# Mutations in a Nanobody Against Nitrate Reductase

The target was nitrate reductase from Halomonadaceae; the sequence shown may be one domain of it.

Target sequence: MFHDPENRILAWLHADPVRCEALELAERLGLADWCLAAGFVRNLVWDRLHGYAHSTPLNDIDLVYFDPDDDSESRDRDLEGYLNSVSRLPWSVKNQARMHERNGDAPYRSTSDAMTYWVERETAVGVRLDGREACRWCLPSA

Starting nanobody: QVQLVESGGGLVQPGRSLRLSCAASGYNIRGRILAWYRQAPGKQRELVASILNGGAIDYADSVKGRFTISRDNGKNTVYLQMNSLKPEDTAVYYCNVGYLEYWGQGTQVTVSS

Co-folded model of the target and the binder:
């Protein structure tokens, strides 16, 4: 029973060394308006609610960010290459400032704005580090 | 079409300094991963210094405190300031941008008395 789900999920994140590694690597990149989203939080919650002895595999680590000043696809490929070279995690990097045409949406205003368009509500949640190793929620904007 | 042109190499005595430059054209270095590598005869190419997207900088242990990587976005140029040069710094130095995607031709640095 989750009486304060925000704090409980943060405690689970801090106890998960794989997810901590991912958050630290992503923070070091210094990307604007970034978070780790989609299955990153969803799978952790699923595993803890079901008491699994083994973590559900993360098929990809979805790093999303918003930077309209450099929205080229090649930037995302470079970031993926670097992250894959320093970790054994399956990174996917997407600048939300370049995704609206492919998704058939109006231009996004932020990462949180882009997340309001995501179809699967359980994947429209993310986390980031706030410079002091404290996790911060990244949620769809109102 | 991307071109990277290194310059500033040469023959110098131990303890002296050199500044390498890498001018990029056809590629905007702002906000990109930038690096210098070096390769000595008979050895594998090794990372010397890098600047990550957000500005975090890494150095090989062998050059920490002596070398400084920097960038000038206005000139679209990456630099490597090499101080207190040692004979073991002798190598061809390569500029790399876009995480192993684009390479310069290399510039020779030779440190010998």

Residues are numbered sequentially along each chain as shown, not by an antibody scheme. None of the binders described here was made or tested in a laboratory: the structures and the effects on binding alike are computed predictions.

## L52R/E101T

The first mutant changed two binder residues of the starting design, which served as the current lead. L52, in CDR2, had packed against R28 and Y82 of the target. E101, in CDR3, had sat near D78, a residue of the same charge.

L52R/E101T was expected to weaken the complex with the target, and the lead was retained. The model did not settle on a trustworthy placement for either new side chain. R52 would have brought positive charge towards the target's R28, a plausible cause of the loss, but the share due to E101T could not be separated.

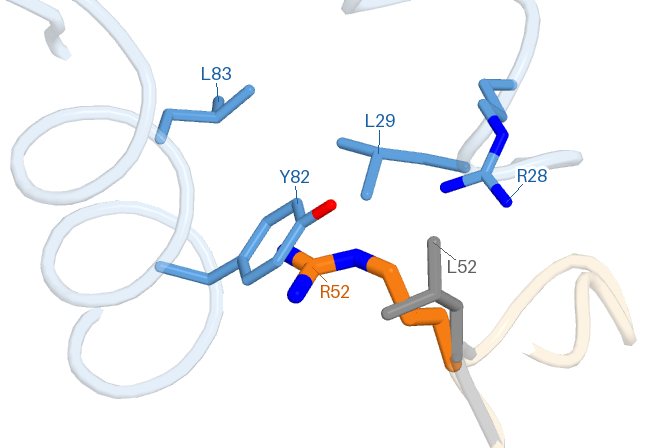
Close-up of L52R, laid onto the earlier design's pose, with the old side chain in gray, the new one in orange and target residues R28, L29, Y82 and L83 in blue. Throughout, dashed lines are the polar contacts of just the one model drawn; the discussion ignores those that don't recur across predictions.

## G54H/E101D

G54, in CDR2, had shared a backbone-to-backbone hydrogen bond with the target's L29. E101 again lay near D78, and its replacement by aspartate kept the negative charge on a shorter side chain.

Relative to the current lead, G54H/E101D was predicted to weaken the association with the target, and it was set aside. The modelled interface was too uncertain to give reliable contacts for H54 or D101. The result therefore had no clear structural explanation, and neither mutation could be singled out.

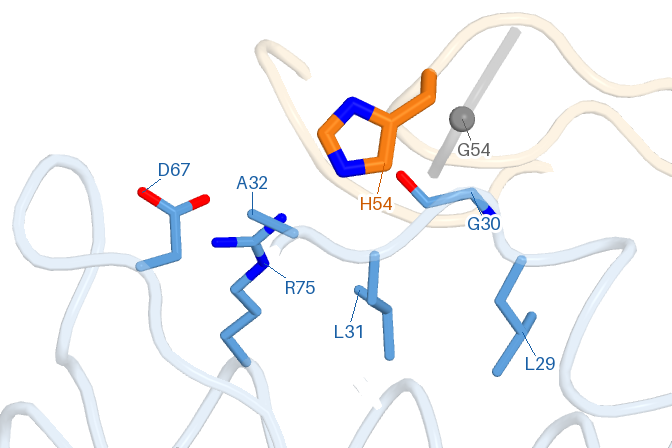
Close-up of G54H, with target residues L29, G30, L31, A32, D67 and R75.

## L52F/Y99K

This mutant replaced L52, with its packing against R28 and Y82, by a larger aromatic residue. It also replaced Y99, in CDR3, which had packed on G81, Y82 and S85 of the target and hydrogen-bonded to S85.

L52F/Y99K, when placed in the current lead, was predicted to shift binding unfavorably, so the lead stood. No dependable contacts were modelled for F52 or K99. Lysine lacks the aromatic ring that tyrosine had offered to this surface, which may have contributed, although L52F was not tested separately.

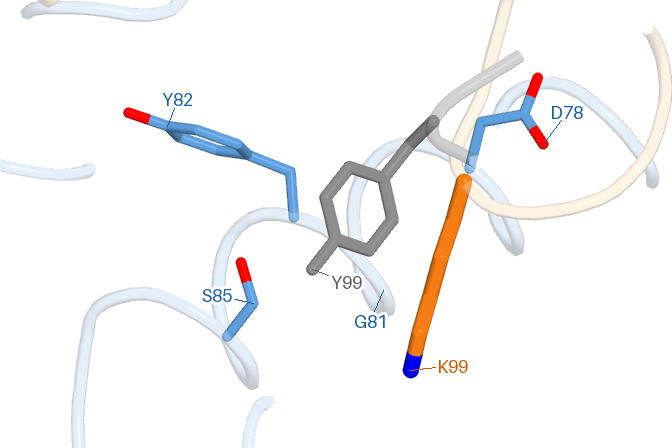
Close-up of Y99K, with target residues D78, G81, Y82 and S85.

## R32E/D58N

R32, in CDR1, had formed salt bridges with the target's D70 and D78 and hydrogen bonds with S72 and S74, while also packing on R75 despite the like charge. D58, in CDR2, had formed a salt bridge with R28. The mutant reversed the charge at the first position and removed it at the second.

Owing to R32E/D58N, the complex was predicted to weaken, and the lead was kept. Neither E32 nor N58 could be placed with confidence. Glutamate would be expected to repel D70 and D78, a likely part of the loss, but the contribution of D58N remained open.

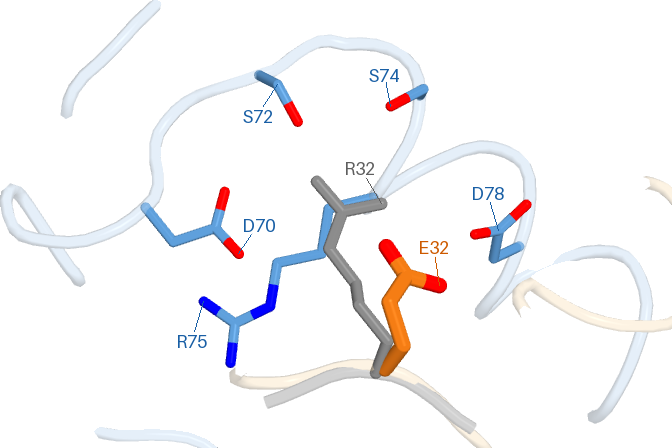
Close-up of R32E, laid onto the earlier design's pose, with target residues D70, S72, S74, R75 and D78.

## A56V

A56, in CDR2, had packed on the target's R28. Valine in its place was a modest enlargement that stayed nonpolar.

After A56V, the predicted affinity for the target was lower, and the mutation was not carried forward. The position of V56 against the target was unresolved, and the contacts offered no clear reason for the loss.

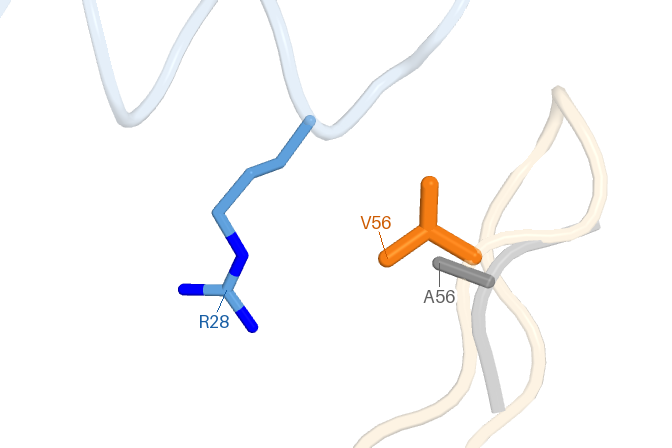
Close-up of A56V, with target residue R28.

## L52Y

L52 was examined alone in this mutant, with tyrosine replacing the leucine that had packed on R28 and Y82. The change introduced an aromatic ring and a hydroxyl group.

The predicted binding outlook for L52Y was negative, and the lead remained unchanged. Y52 had no reliably modelled contacts, so its unsuitability in this version of the binder was left unexplained.

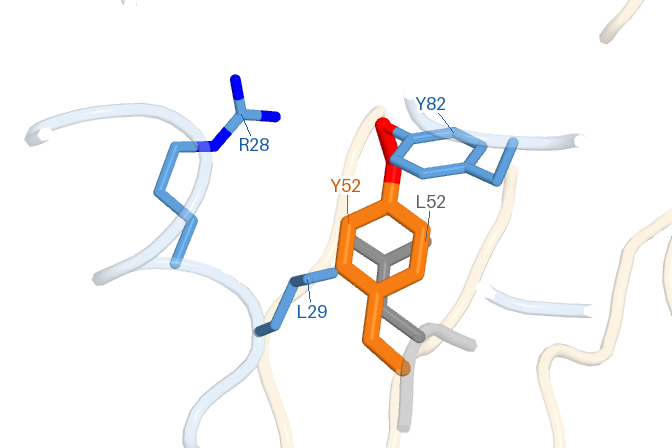
Close-up of L52Y, with target residues R28, L29 and Y82.

## G54E

At position 54, glycine had contributed the backbone hydrogen bond to the target's L29. The next mutant placed a longer, negatively charged glutamate there.

G54E was expected to strengthen the complex with the target, and it became the current lead. E54 itself made only marginal contact with L29 and G30. Elsewhere, the binder's N53 gained a hydrogen bond to the backbone of G30, while L52 no longer packed on R28. The N53 contact may have helped, but these small changes did not fully account for the improvement.

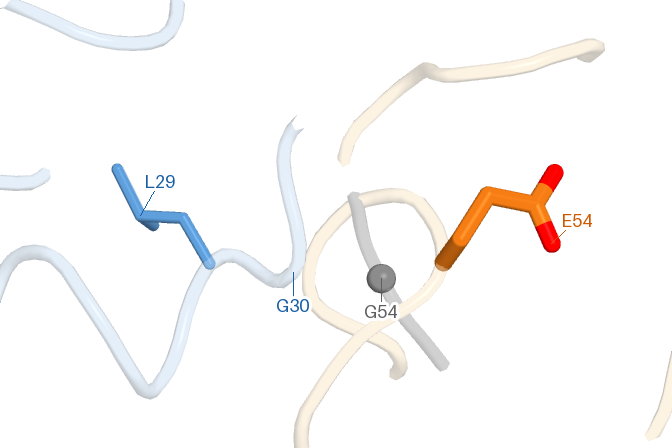
Close-up of G54E, with target residues L29 and G30.

## G55R/A56V

In the new lead, G55 lay at the edge of the contact with R28, L29 and G30 of the target. A56 packed on R28 and shared a backbone hydrogen bond with it. The mutant put a long, positively charged side chain at 55 and valine at 56.

Relative to the current lead, G55R/A56V was predicted to strengthen the association with the target, and both mutations were carried forward. R55 formed a salt bridge with E27 and packed on R28, though it also approached the like-charged R132. V56 packed on R28 and Y82.

In CDR1, I33 gained a backbone hydrogen bond to D78 and packed on that residue, losing its packing on L79. R32 packed on D78 but lost its salt bridge with it, and G31 lost a backbone hydrogen bond to R75. The opposite charges of R55 and E27 offered a likely reason for the gain, but the two mutations were not separated.

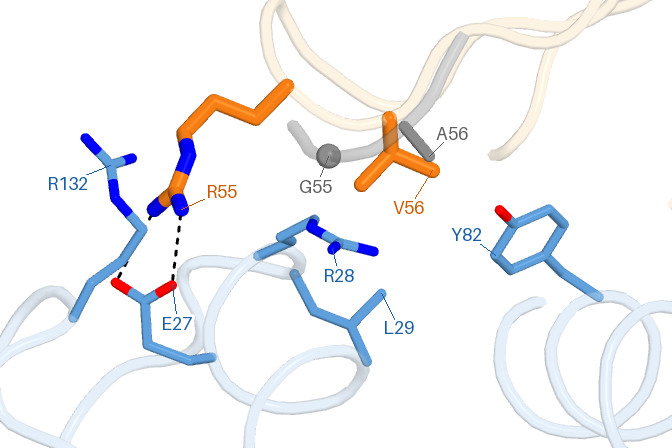
Close-up of G55R and A56V, with the old binder laid onto the new pose and target residues E27, R28, L29, Y82 and R132.

## Y99L

In the current lead, Y99 packed on the target's D78, G81, Y82 and S85. Its backbone hydrogen-bonded to D78, and its side chain to the backbone of G81. Leucine kept a nonpolar side chain but removed the ring and hydroxyl.

Y99L, when placed in the current lead, was predicted to shift binding strongly and unfavorably, and it was rejected. L99 packed only on D78 and G81. R32 regained a salt bridge with D78 and a hydrogen bond to S74, but I33 lost its backbone hydrogen bond to D78 and D58 lost one to Y82. The loss of tyrosine's aromatic and polar contacts probably outweighed the gains at R32.

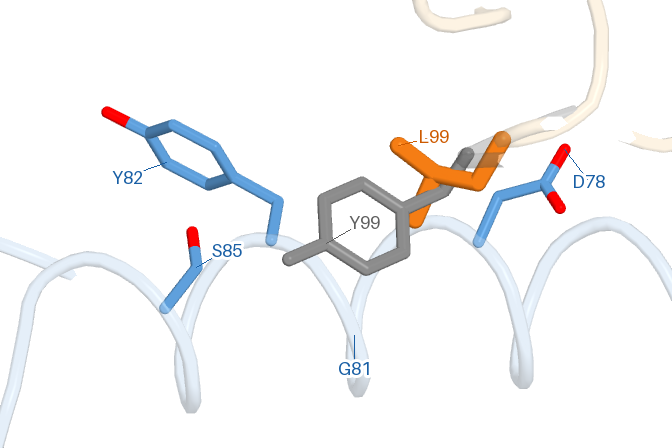
Close-up of Y99L, with target residues D78, G81, Y82 and S85.

## R32S

R32 held a salt bridge with the target's D70 and a hydrogen bond with S72, and packed on R75 and D78. Serine, short and uncharged, took its place.

Owing to R32S, the complex was predicted to weaken greatly, and the lead was retained. S32 kept a single hydrogen bond, to D78, and I33 no longer packed on D78. Serine cannot supply the positive charge that had paired with D70, which was the likeliest reason.

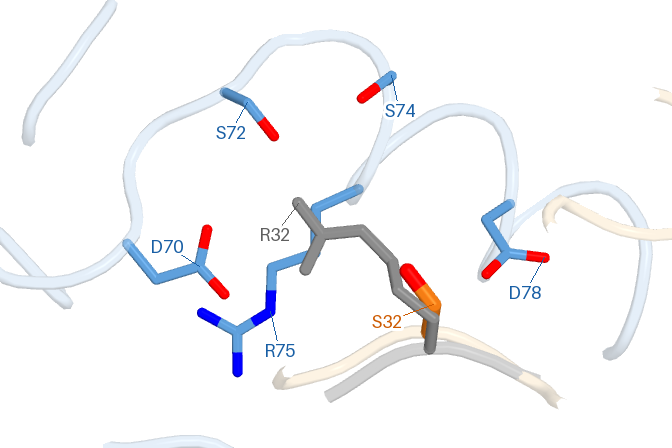
Close-up of R32S, with target residues D70, S72, S74, R75 and D78.

## L52Y in the Current Lead

The substitution of tyrosine for L52 was repeated in the altered CDR2. Here L52 packed on L29 and L79 of the target, rather than on R28 and Y82 as in the starting design.

After L52Y, the predicted affinity for the target was higher, and the mutant became the current lead. Y52 packed on the same two leucines, and R55 no longer lay close to R132. Relief of that like-charge proximity may have helped, but the contacts explained the gain only in part.

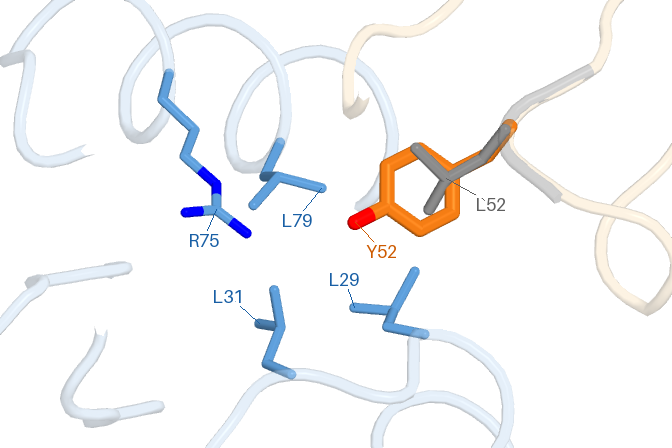
Close-up of L52Y, with target residues L29, L31, R75 and L79.

## Y52L/R55G

This mutant restored the starting residues at two positions. Y52 had packed on the target's L29 and L79, while R55 had formed a salt bridge with E27 and packed on R28.

The predicted binding outlook for Y52L/R55G was strongly negative, and the lead stood. Neither L52 nor G55 was placed reliably. Because leucine at 52 had been accepted in the preceding lead, where R55 was present, loss of the charge pairing with E27 probably contributed, though R55G was not tested alone.

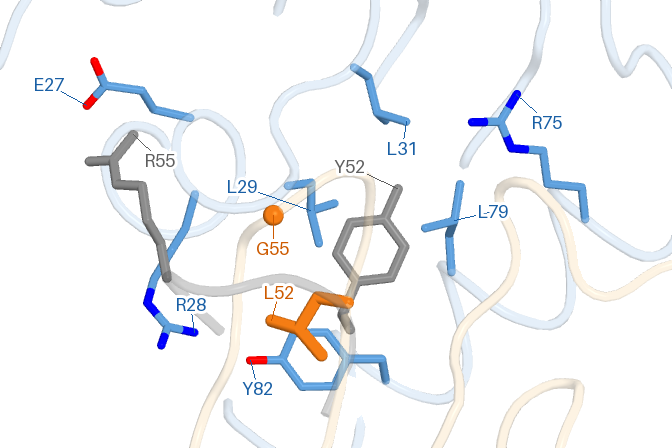
Close-up of Y52L and R55G, with target residues E27, R28, L29, L31, R75, L79 and Y82.

## E54S

By this stage E54 made no lasting contact with the target. Serine replaced it with a smaller, uncharged side chain.

E54S was expected to leave the complex with the target essentially unchanged, and the lead was kept. S54 likewise made no lasting contact, consistent with a position that no longer depended on a charged side chain.

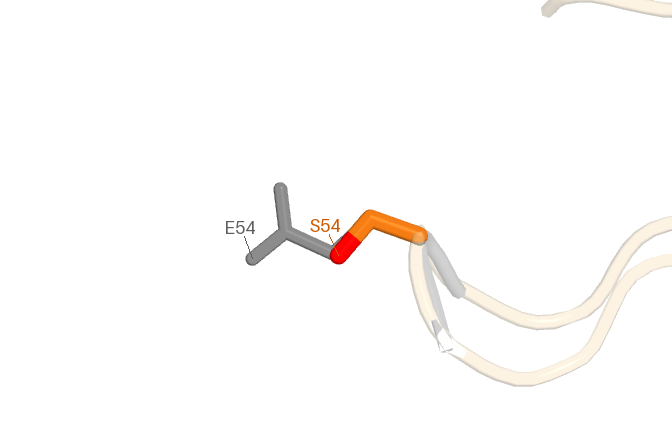
Close-up of E54S, with no target residue close enough to be drawn.

## G31S

G31, in CDR1, came only marginally close to the target's D78. Serine added a small polar side chain at this position.

Relative to the current lead, G31S was not predicted to alter the association with the target appreciably, and it was not adopted. S31 packed on R75, but this added contact brought no clear benefit.

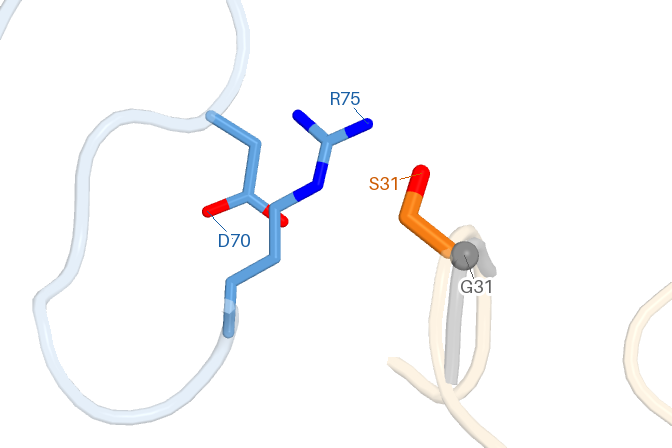
Close-up of G31S, with target residues D70 and R75.

## Y99V

Y99 still packed on D78, G81, Y82 and S85 of the target. Its backbone hydrogen-bonded to D78, and its side chain to S85 and the backbone of G81. Valine offered a smaller, wholly nonpolar side chain.

Y99V, when placed in the current lead, was predicted to shift binding strongly and unfavorably, and the lead was retained. V99 packed only on G81. The smaller side chain, without a ring or hydroxyl, probably could not replace tyrosine's contacts.

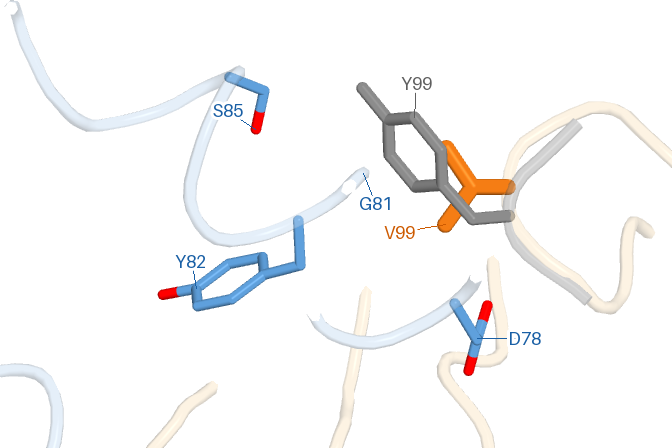
Close-up of Y99V, with target residues D78, G81, Y82 and S85.

## The Overall Best Design

The best design was the lead established by the second L52Y mutant. It carried L52Y/G54E/G55R/A56V and was predicted to bind far better than the starting nanobody, with moderate confidence in its modelled interface.

Final nanobody: QVQLVESGGGLVQPGRSLRLSCAASGYNIRGRILAWYRQAPGKQRELVASIYNERVIDYADSVKGRFTISRDNGKNTVYLQMNSLKPEDTAVYYCNVGYLEYWGQGTQVTVSS

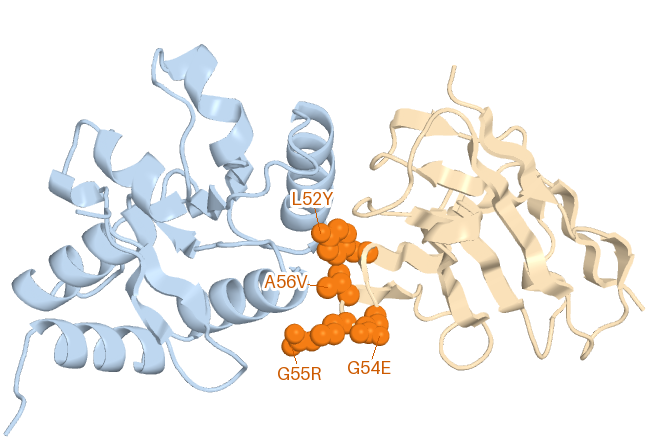
The whole final complex, with the target in pale blue, the binder in pale orange and the side chains that differ from the start as orange spheres.

## What This Target Favors in a Binder

The predictions favored a binder anchored by R32 and Y99. Position 32 called for a long, positively charged side chain to pair with the target's D70: serine alone was strongly unfavorable, and glutamate was unfavorable alongside D58N. Position 99 called for tyrosine, whose ring and hydroxyl served the surface around D78, G81, Y82 and S85. Leucine and valine were each poor substitutes, and lysine fared badly in a double mutant.

In CDR2, the predictions favored arginine at 55, opposite E27, together with valine at 56, although this pair was never separated. Valine at 56 had been unfavorable alone in the starting design. Tyrosine at 52 likewise failed there but helped in the later lead, where it packed on L29 and L79. Such residues are best judged in the context of their neighbors.

Positions 31 and 54 were more permissive in the late design: serine was tolerated at each. Glutamate at 54 had helped earlier, without a clear explanation from its own contacts. N53, I33 and D58 also contributed contacts in the final model, as did E101, through a salt bridge with R77. The first two were never varied, and the others were changed only in double mutants, so their individual importance remained uncertain.

The predictions advised most clearly against giving up the positive charge at 32 or the tyrosine at 99. They also cautioned, less firmly, against negative charge facing D70 and D78 and added positive charge at 52 near R28.